User: The target is a putative acetyltransferase from Halobacillus: MVWSIERLQNEDLSHVVRMVKTSILNISPRFYTQEQLIAWAEGVKNHPHFHERFLNAYALVAKDTSNNIIGFASLVGPHIDFLYVASERQGEGVATQMLYLLEEQAMKEGVKVLTTEASAVARPFFQKREYAIKKEQVKWIRGISIKNVQMFKKVHK

The starting design is an 84-residue minibinder: SEKERKKAIAKLKELFSIADKYFKAGIDDKGLIEKIKEKIRPLVNFLFKNHPPIRNYLLWRVKGSTTSDDLVDLLENAIDNAEN

Here is the predicted structure of the unmutated complex.
């Protein structure tokens, strides 16, 4: 047991932003160009209402034994808004455990259909966990187009 | 009541059909979009009054909707979570 999951606290926010930006910038260039990754990462920092968006959501952080943030996830109603793991800590089950907790919370809140917007990198992770593709879309971030997919999962009690 | 709930879902489906017609026609007139949004708000408030996280999310989506595509996606999400 080398990490734990807890609720996001206000003092975590700056560290979460850094971890998420670093994870985006470390995405393989086979998925997105460097210009796309820079635009995506910069969009996180410049998101309006960033603090309110995360503190008013069911938001989780994963921390290692040294209290470093290695994962971040959030649920807003029926929508999985964020799901990120530090590049060097992938493959340890962090994302799987965070997703499980988001899904459990959503069912407690009465959600019947979960949604998310998955990057090309995240799409296989969600597909393996019974998320289906709804449609492909293009997002414009800082004048750069980035393709992703809308995905959904019916959740049953 | 279950009768009132079914009527509200039917109204959401009617609004979905209208928004879908606008989307397929490429119509994003601001006045038409706002008229649909005004009709969605009370239905969401009624259908999800006992599920505040879902209600608040959908109302936030209504507020941020500016295109017929936004409305199609929002209405589908609301119907999916109301019918089950």
């Amino acid at each position: 047991m080398v990490w734990s999951i807890e609720r996001l606290q206000n003092e975590d926010l700056s560290h979460v932003v850094r971890m998420v930006k670093t994870s985006i910038l470390n995405i393989s260039p086979r998925f997105y160009t460097q210009e796309q990754l820079i635009a995506w990462a910069e969009g996180v920092k410049n998101h309006p209402h960033f603090h309110e968006r995360f503190l008013n959501a069911y938001a989780l952080v994963a921390k290692d034994t040294s209290n470093n943030i290695i994962g971040f996830a959030s649920l807003v109603g029926p929508h999985i808004d964020f799901l990120y793991v530090a590049s060097e800590r992938q493959g340890e089950g962090v994302a799987t455990q965070m997703l499980y907790l988001l899904e459990e919370q959503a069912m407690k809140e009465g959600v019947k259909v979960l949604t998310t917007e998955a990057s090309a990198v995240a799409r296989p992770f969600f597909q393996k966990r019974e998320y289906a593709i709804k449609k492909e879309q293009v997002k414009w971030i800082r004048g750069i187009s980035i393709k992703n997919v809308q995905m959904f999962k019916k959740v049953h009690k | 009541s279950e009768k009132e709930r079914k009527k509200a879902i039917a109204k959401l489906k009617e609004l979905f059909s209208i928004a879908d017609k606008y989307f397929k026609a490429g119509i994003d007139d601001k006045g038409l979009i706002e008229k649909i949004k005004e009709k969605i708000r009370p239905l969401v408030n009624f259908l999800f009054k006992n599920h505040p996280p879902i209600r608040n999310y959908l109302l936030w989506r209504v507020k941020g909707s500016t295109t017929s595509d936004d409305l199609v996606d929002l209405l589908e999400n609301a119907i999916d979570n109301a019918e089950n």

How does it sit on the target?

Expert: Every structure and shift in binding described here is predicted, not measured. The binder mainly uses helices 3 and 4. On helix 3, P53 rests against target E109, I54 against G110 and V111, and Y57 against V76, P78 and H79. On helix 4, D69, D73 and E76 pair with the target's lysines K134 and K135, while D80, N81 and the terminal N84 meet target K112 and V113.

User: Binder D69 forms a salt bridge with target K135. Is D69E likely to hurt the interaction?

Expert: Yes, it is predicted to hurt badly, so the start remains the incumbent, the best design so far. The variant has no reliable placement on the target. Since the charge is kept, the extra methylene may be a poor fit in this setting.

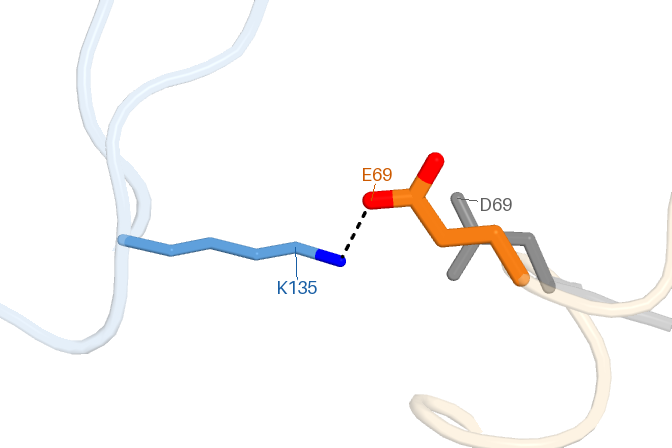
D69E beside target K135, with the old side chain gray, the new one orange and the target residue blue. Each close-up shows one of several predicted models, with close polar atoms joined by dashes; the text follows the consensus of the predictions, so the two can differ.

User: Binder E14, on helix 1, has no stable target contact, while N81 hydrogen-bonds to the backbone of target K112 and V113. Does binding get worse or better with E14Y+N81Q?

Expert: Neither, by prediction, and the pair is set aside. Y14 also lacks a stable contact. Q81 keeps the backbone bonds and reaches target P78, with no evident net benefit.

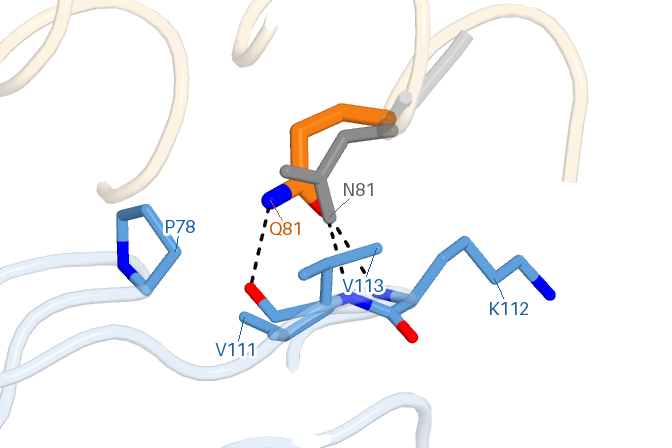
N81Q with target P78, V111, K112 and V113.

User: Will the target be bound less tightly after N81Q alone, which lengthens that backbone-binding amide?

Expert: Yes, it is expected to be bound less tightly, with no dependable binding mode. Glutamine seems a less secure fit than asparagine, though the contacts don't explain why it is tolerated alongside E14Y.

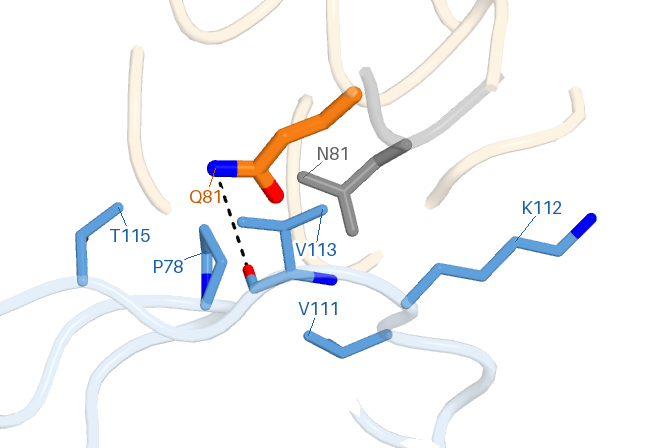
N81Q with target P78, V111, K112, V113 and T115.

User: Binder D73 makes a salt bridge to target K135 and a hydrogen bond to Q150. Does D73E weaken or strengthen the grip?

Expert: It weakens the predicted grip and leaves the docking uncertain. The shorter aspartate probably holds its carboxylate where it can serve both partners.

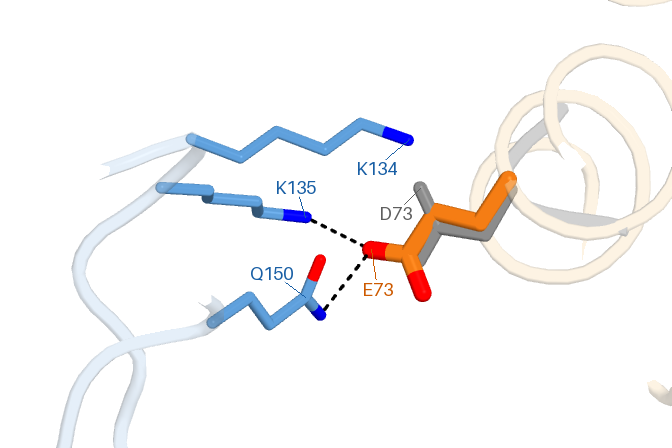
D73E with target K134, K135 and Q150.

User: Binder Y57 lies against target V76, P78 and H79. Does Y57S gain or lose affinity compared with the incumbent?

Expert: It loses a great deal of computed affinity, and no convincing arrangement emerges. Serine is presumably too small and polar to cover the largely nonpolar patch under the ring.

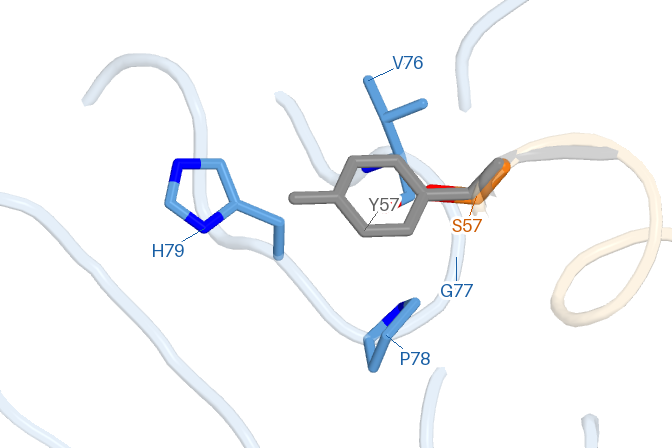
Y57S overlaid on the incumbent's pose, with target V76, G77, P78 and H79.

User: Binder H51, in a loop, hydrogen-bonds to the backbone of target E109. What is the binding consequence of H51L?

Expert: Predicted binding is essentially unaltered, so H51 stays. Leucine only grazes target G110, and the binder shifts. Its I54 trades target V111 for P78, W60 meets target V76, and N77 settles against target T115, while its D69 and D80 lose their contacts. These gains and losses may cancel.

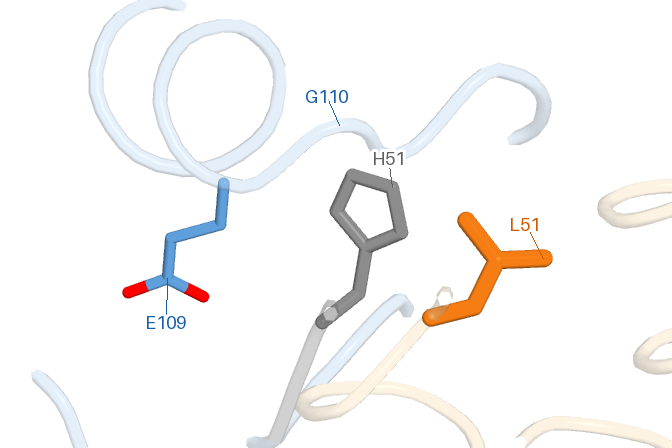
H51L with target E109 and G110.

User: Binder V62, on helix 3, makes no lasting target contact. Is V62L likely to hurt?

Expert: No, the modelled interaction stays about the same. Leucine doesn't engage the target either, which is probably why.

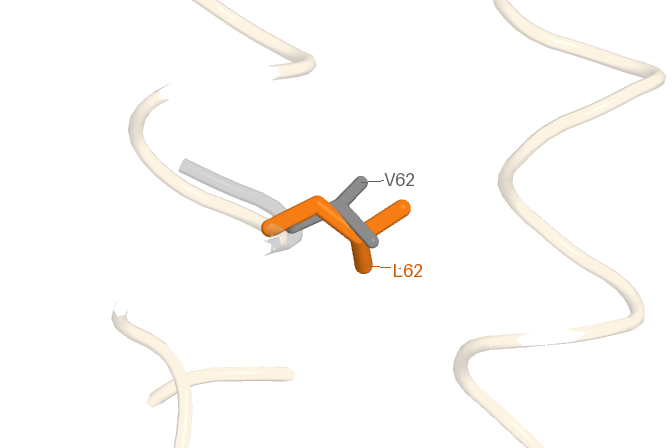
V62L, with no target residue near enough to show.

User: Binder E76 forms a salt bridge with target K134. Is binding worse or better with E76N?

Expert: Far worse, according to the prediction, and the binder can't be placed with confidence. Shorter and uncharged, asparagine cannot make that salt bridge, which suggests the pairing is an important anchor.

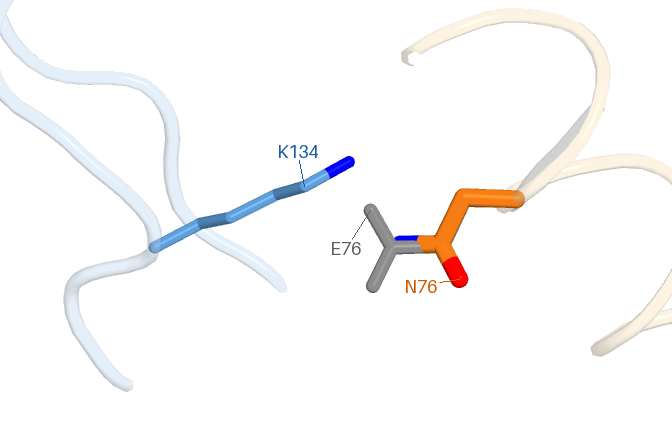
E76N overlaid on the incumbent's pose, with target K134.

User: Will the target be held less tightly after H51R, replacing the histidine bonded to target E109's backbone?

Expert: Yes, much less tightly in the prediction, with no well-defined pose. A positive charge near a glutamate sounds attractive, but the original bond is to the backbone, and arginine may be too long for this spot.

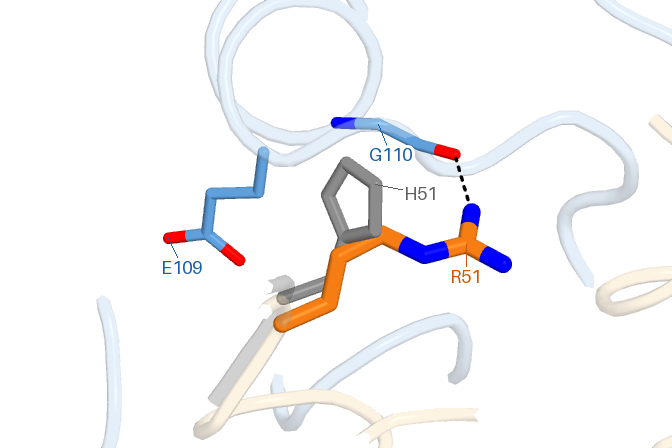
H51R with target E109 and G110.

User: Binder G64, on helix 3, has no consistent target contact. Does G64E weaken or strengthen the grip?

Expert: It greatly strengthens the modelled grip, and this variant becomes the incumbent. E64 hydrogen-bonds to H49 in a target loop. That added link likely helps, and replacing flexible glycine may also steady the helix.

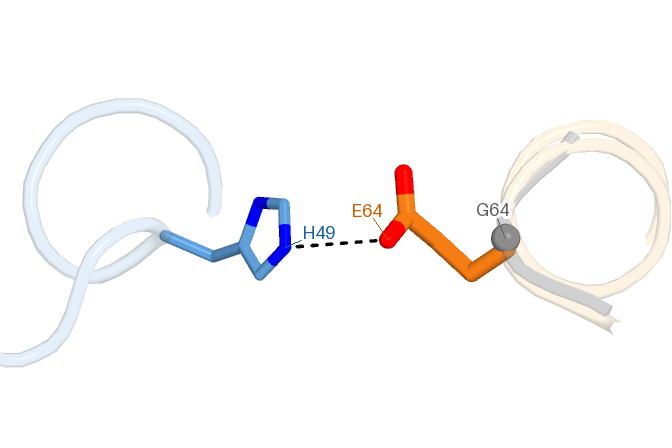
G64E with target H49.

User: Binder D80 sits against target V113. Does adding D80A gain or lose affinity?

Expert: It gains predicted affinity and is carried forward with G64E. Alanine keeps the V113 contact. A methyl group probably suits that hydrophobic neighbour better than a carboxylate, which is costly to shield from water.

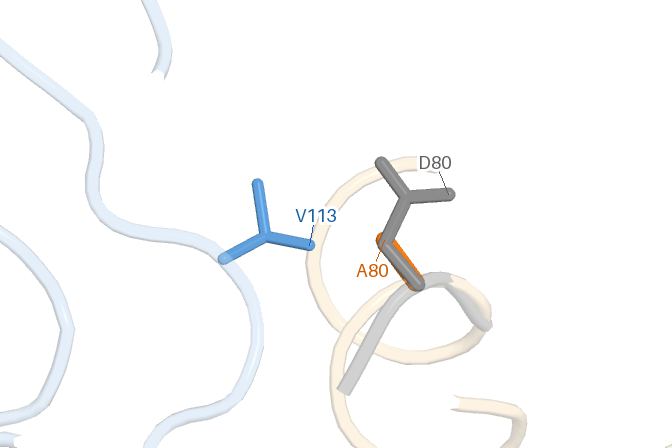
D80A with target V113.

User: Binder P53 leans on target E109. What does P53K do to binding?

Expert: Computed binding is about the same, so the incumbent stands. K53 still rests on E109 without forming a salt bridge, and binder W60 picks up a contact with target H49 that apparently adds little.

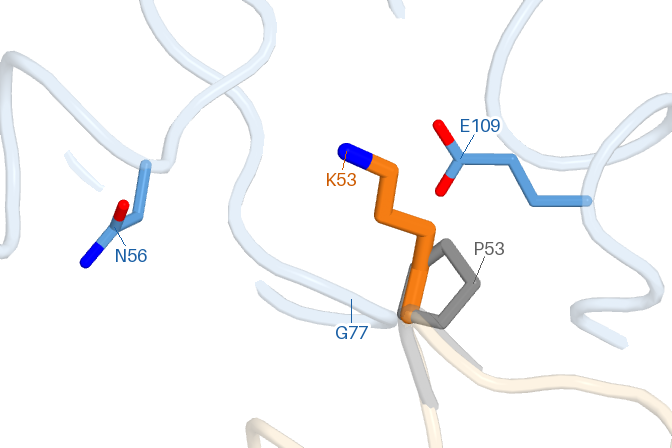
P53K with target N56, G77 and E109.

User: Binder P53 touches target E109, and binder D69 pairs with target K135. Is P53K+D69E likely to hurt?

Expert: No, it is actually predicted to help, and both changes join the incumbent. K53 contacts E109, and E69 keeps the salt bridge to K135. P53K alone is neutral in the previous step, and D69E is very damaging in the starting design, so the value of E69 seems to depend on K53, E64 or A80. With the partners unchanged, the contacts don't explain the gain.

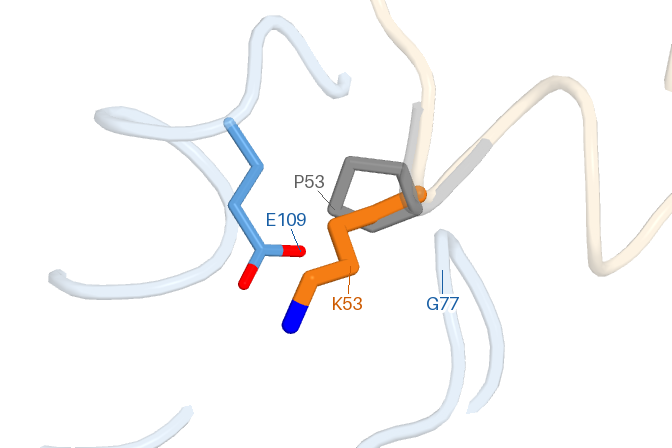
P53K with target G77 and E109.

User: Binder N77, on helix 4, only brushes target P78, V113 and T115. Does binding get worse or better with N77W?

Expert: Neither is expected, and the change isn't kept. Tryptophan spreads over target V113, T115, K134 and F152, but the cost of accommodating its bulk may offset the wider contact.

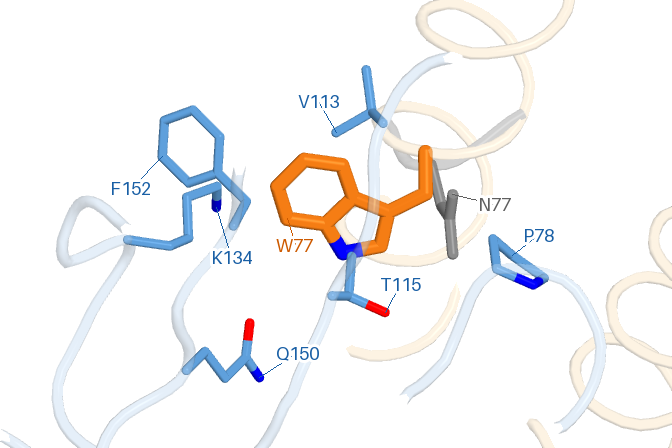
N77W with target P78, V113, T115, K134, Q150 and F152.

User: Will the target be bound less tightly after N77V, at that same lightly touching position?

Expert: No, the prediction is tighter binding, making this the incumbent. Valine nestles against target P78. A compact nonpolar side chain plausibly matches the proline ring better than a polar amide, without tryptophan's demand for space.

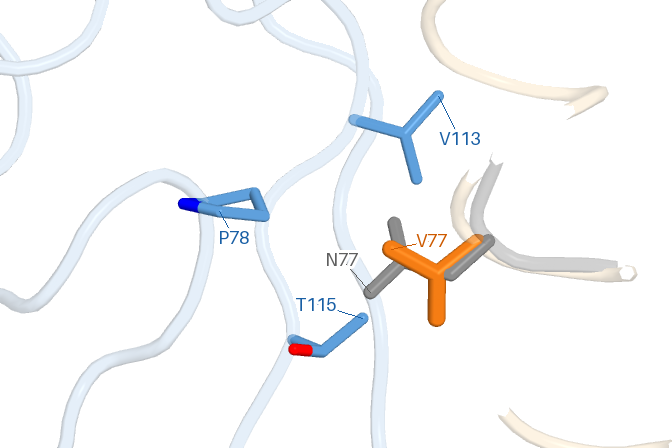
N77V with target P78, V113 and T115.

User: Which design ranks best overall?

Expert: The one carrying P53K+G64E+D69E+N77V+D80A, which has a confidently modelled interface and is predicted to bind far better than the start: SEKERKKAIAKLKELFSIADKYFKAGIDDKGLIEKIKEKIRPLVNFLFKNHPKIRNYLLWRVKESTTSEDLVDLLEVAIANAEN

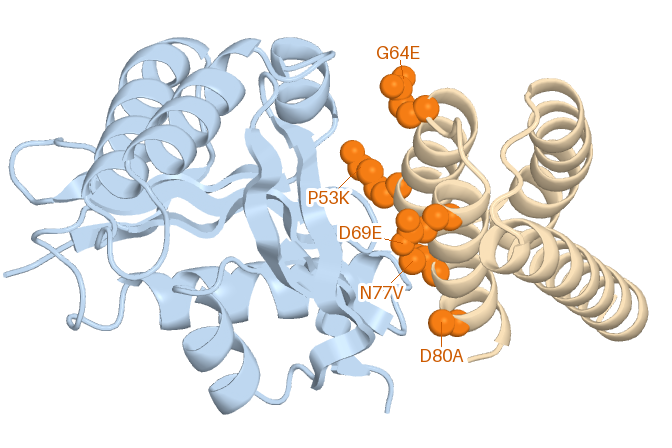
The whole final complex, with the target pale blue, the binder pale orange and side chains that differ from the start as orange spheres.

User: What does this target want from a binder?

Expert: The predictions favor a row of acids on binder helix 4 facing target K134 and K135. Length matters as well as charge: aspartate is preferred at 73 and glutamate at 76, while glutamate at 69 is favored only in a design also carrying K53, E64 and A80.

They also favor nonpolar packing, with the binder's aromatic Y57 over target V76, P78 and H79, its I54 against target G110 and V111, and its small V77 and A80 against target P78 and V113 respectively. Binder H51 and N81 supply hydrogen bonds to the target's backbone. Glutamate is strongly favored over glycine at binder position 64, although its bond to target H49 is not among the final design's contacts.

In the binder, the predictions argue against shrinking Y57 to serine, neutralising E76, putting arginine at 51, or lengthening D73 or N81 on its own. Extra contacts, like those of W77, do not necessarily improve predicted binding.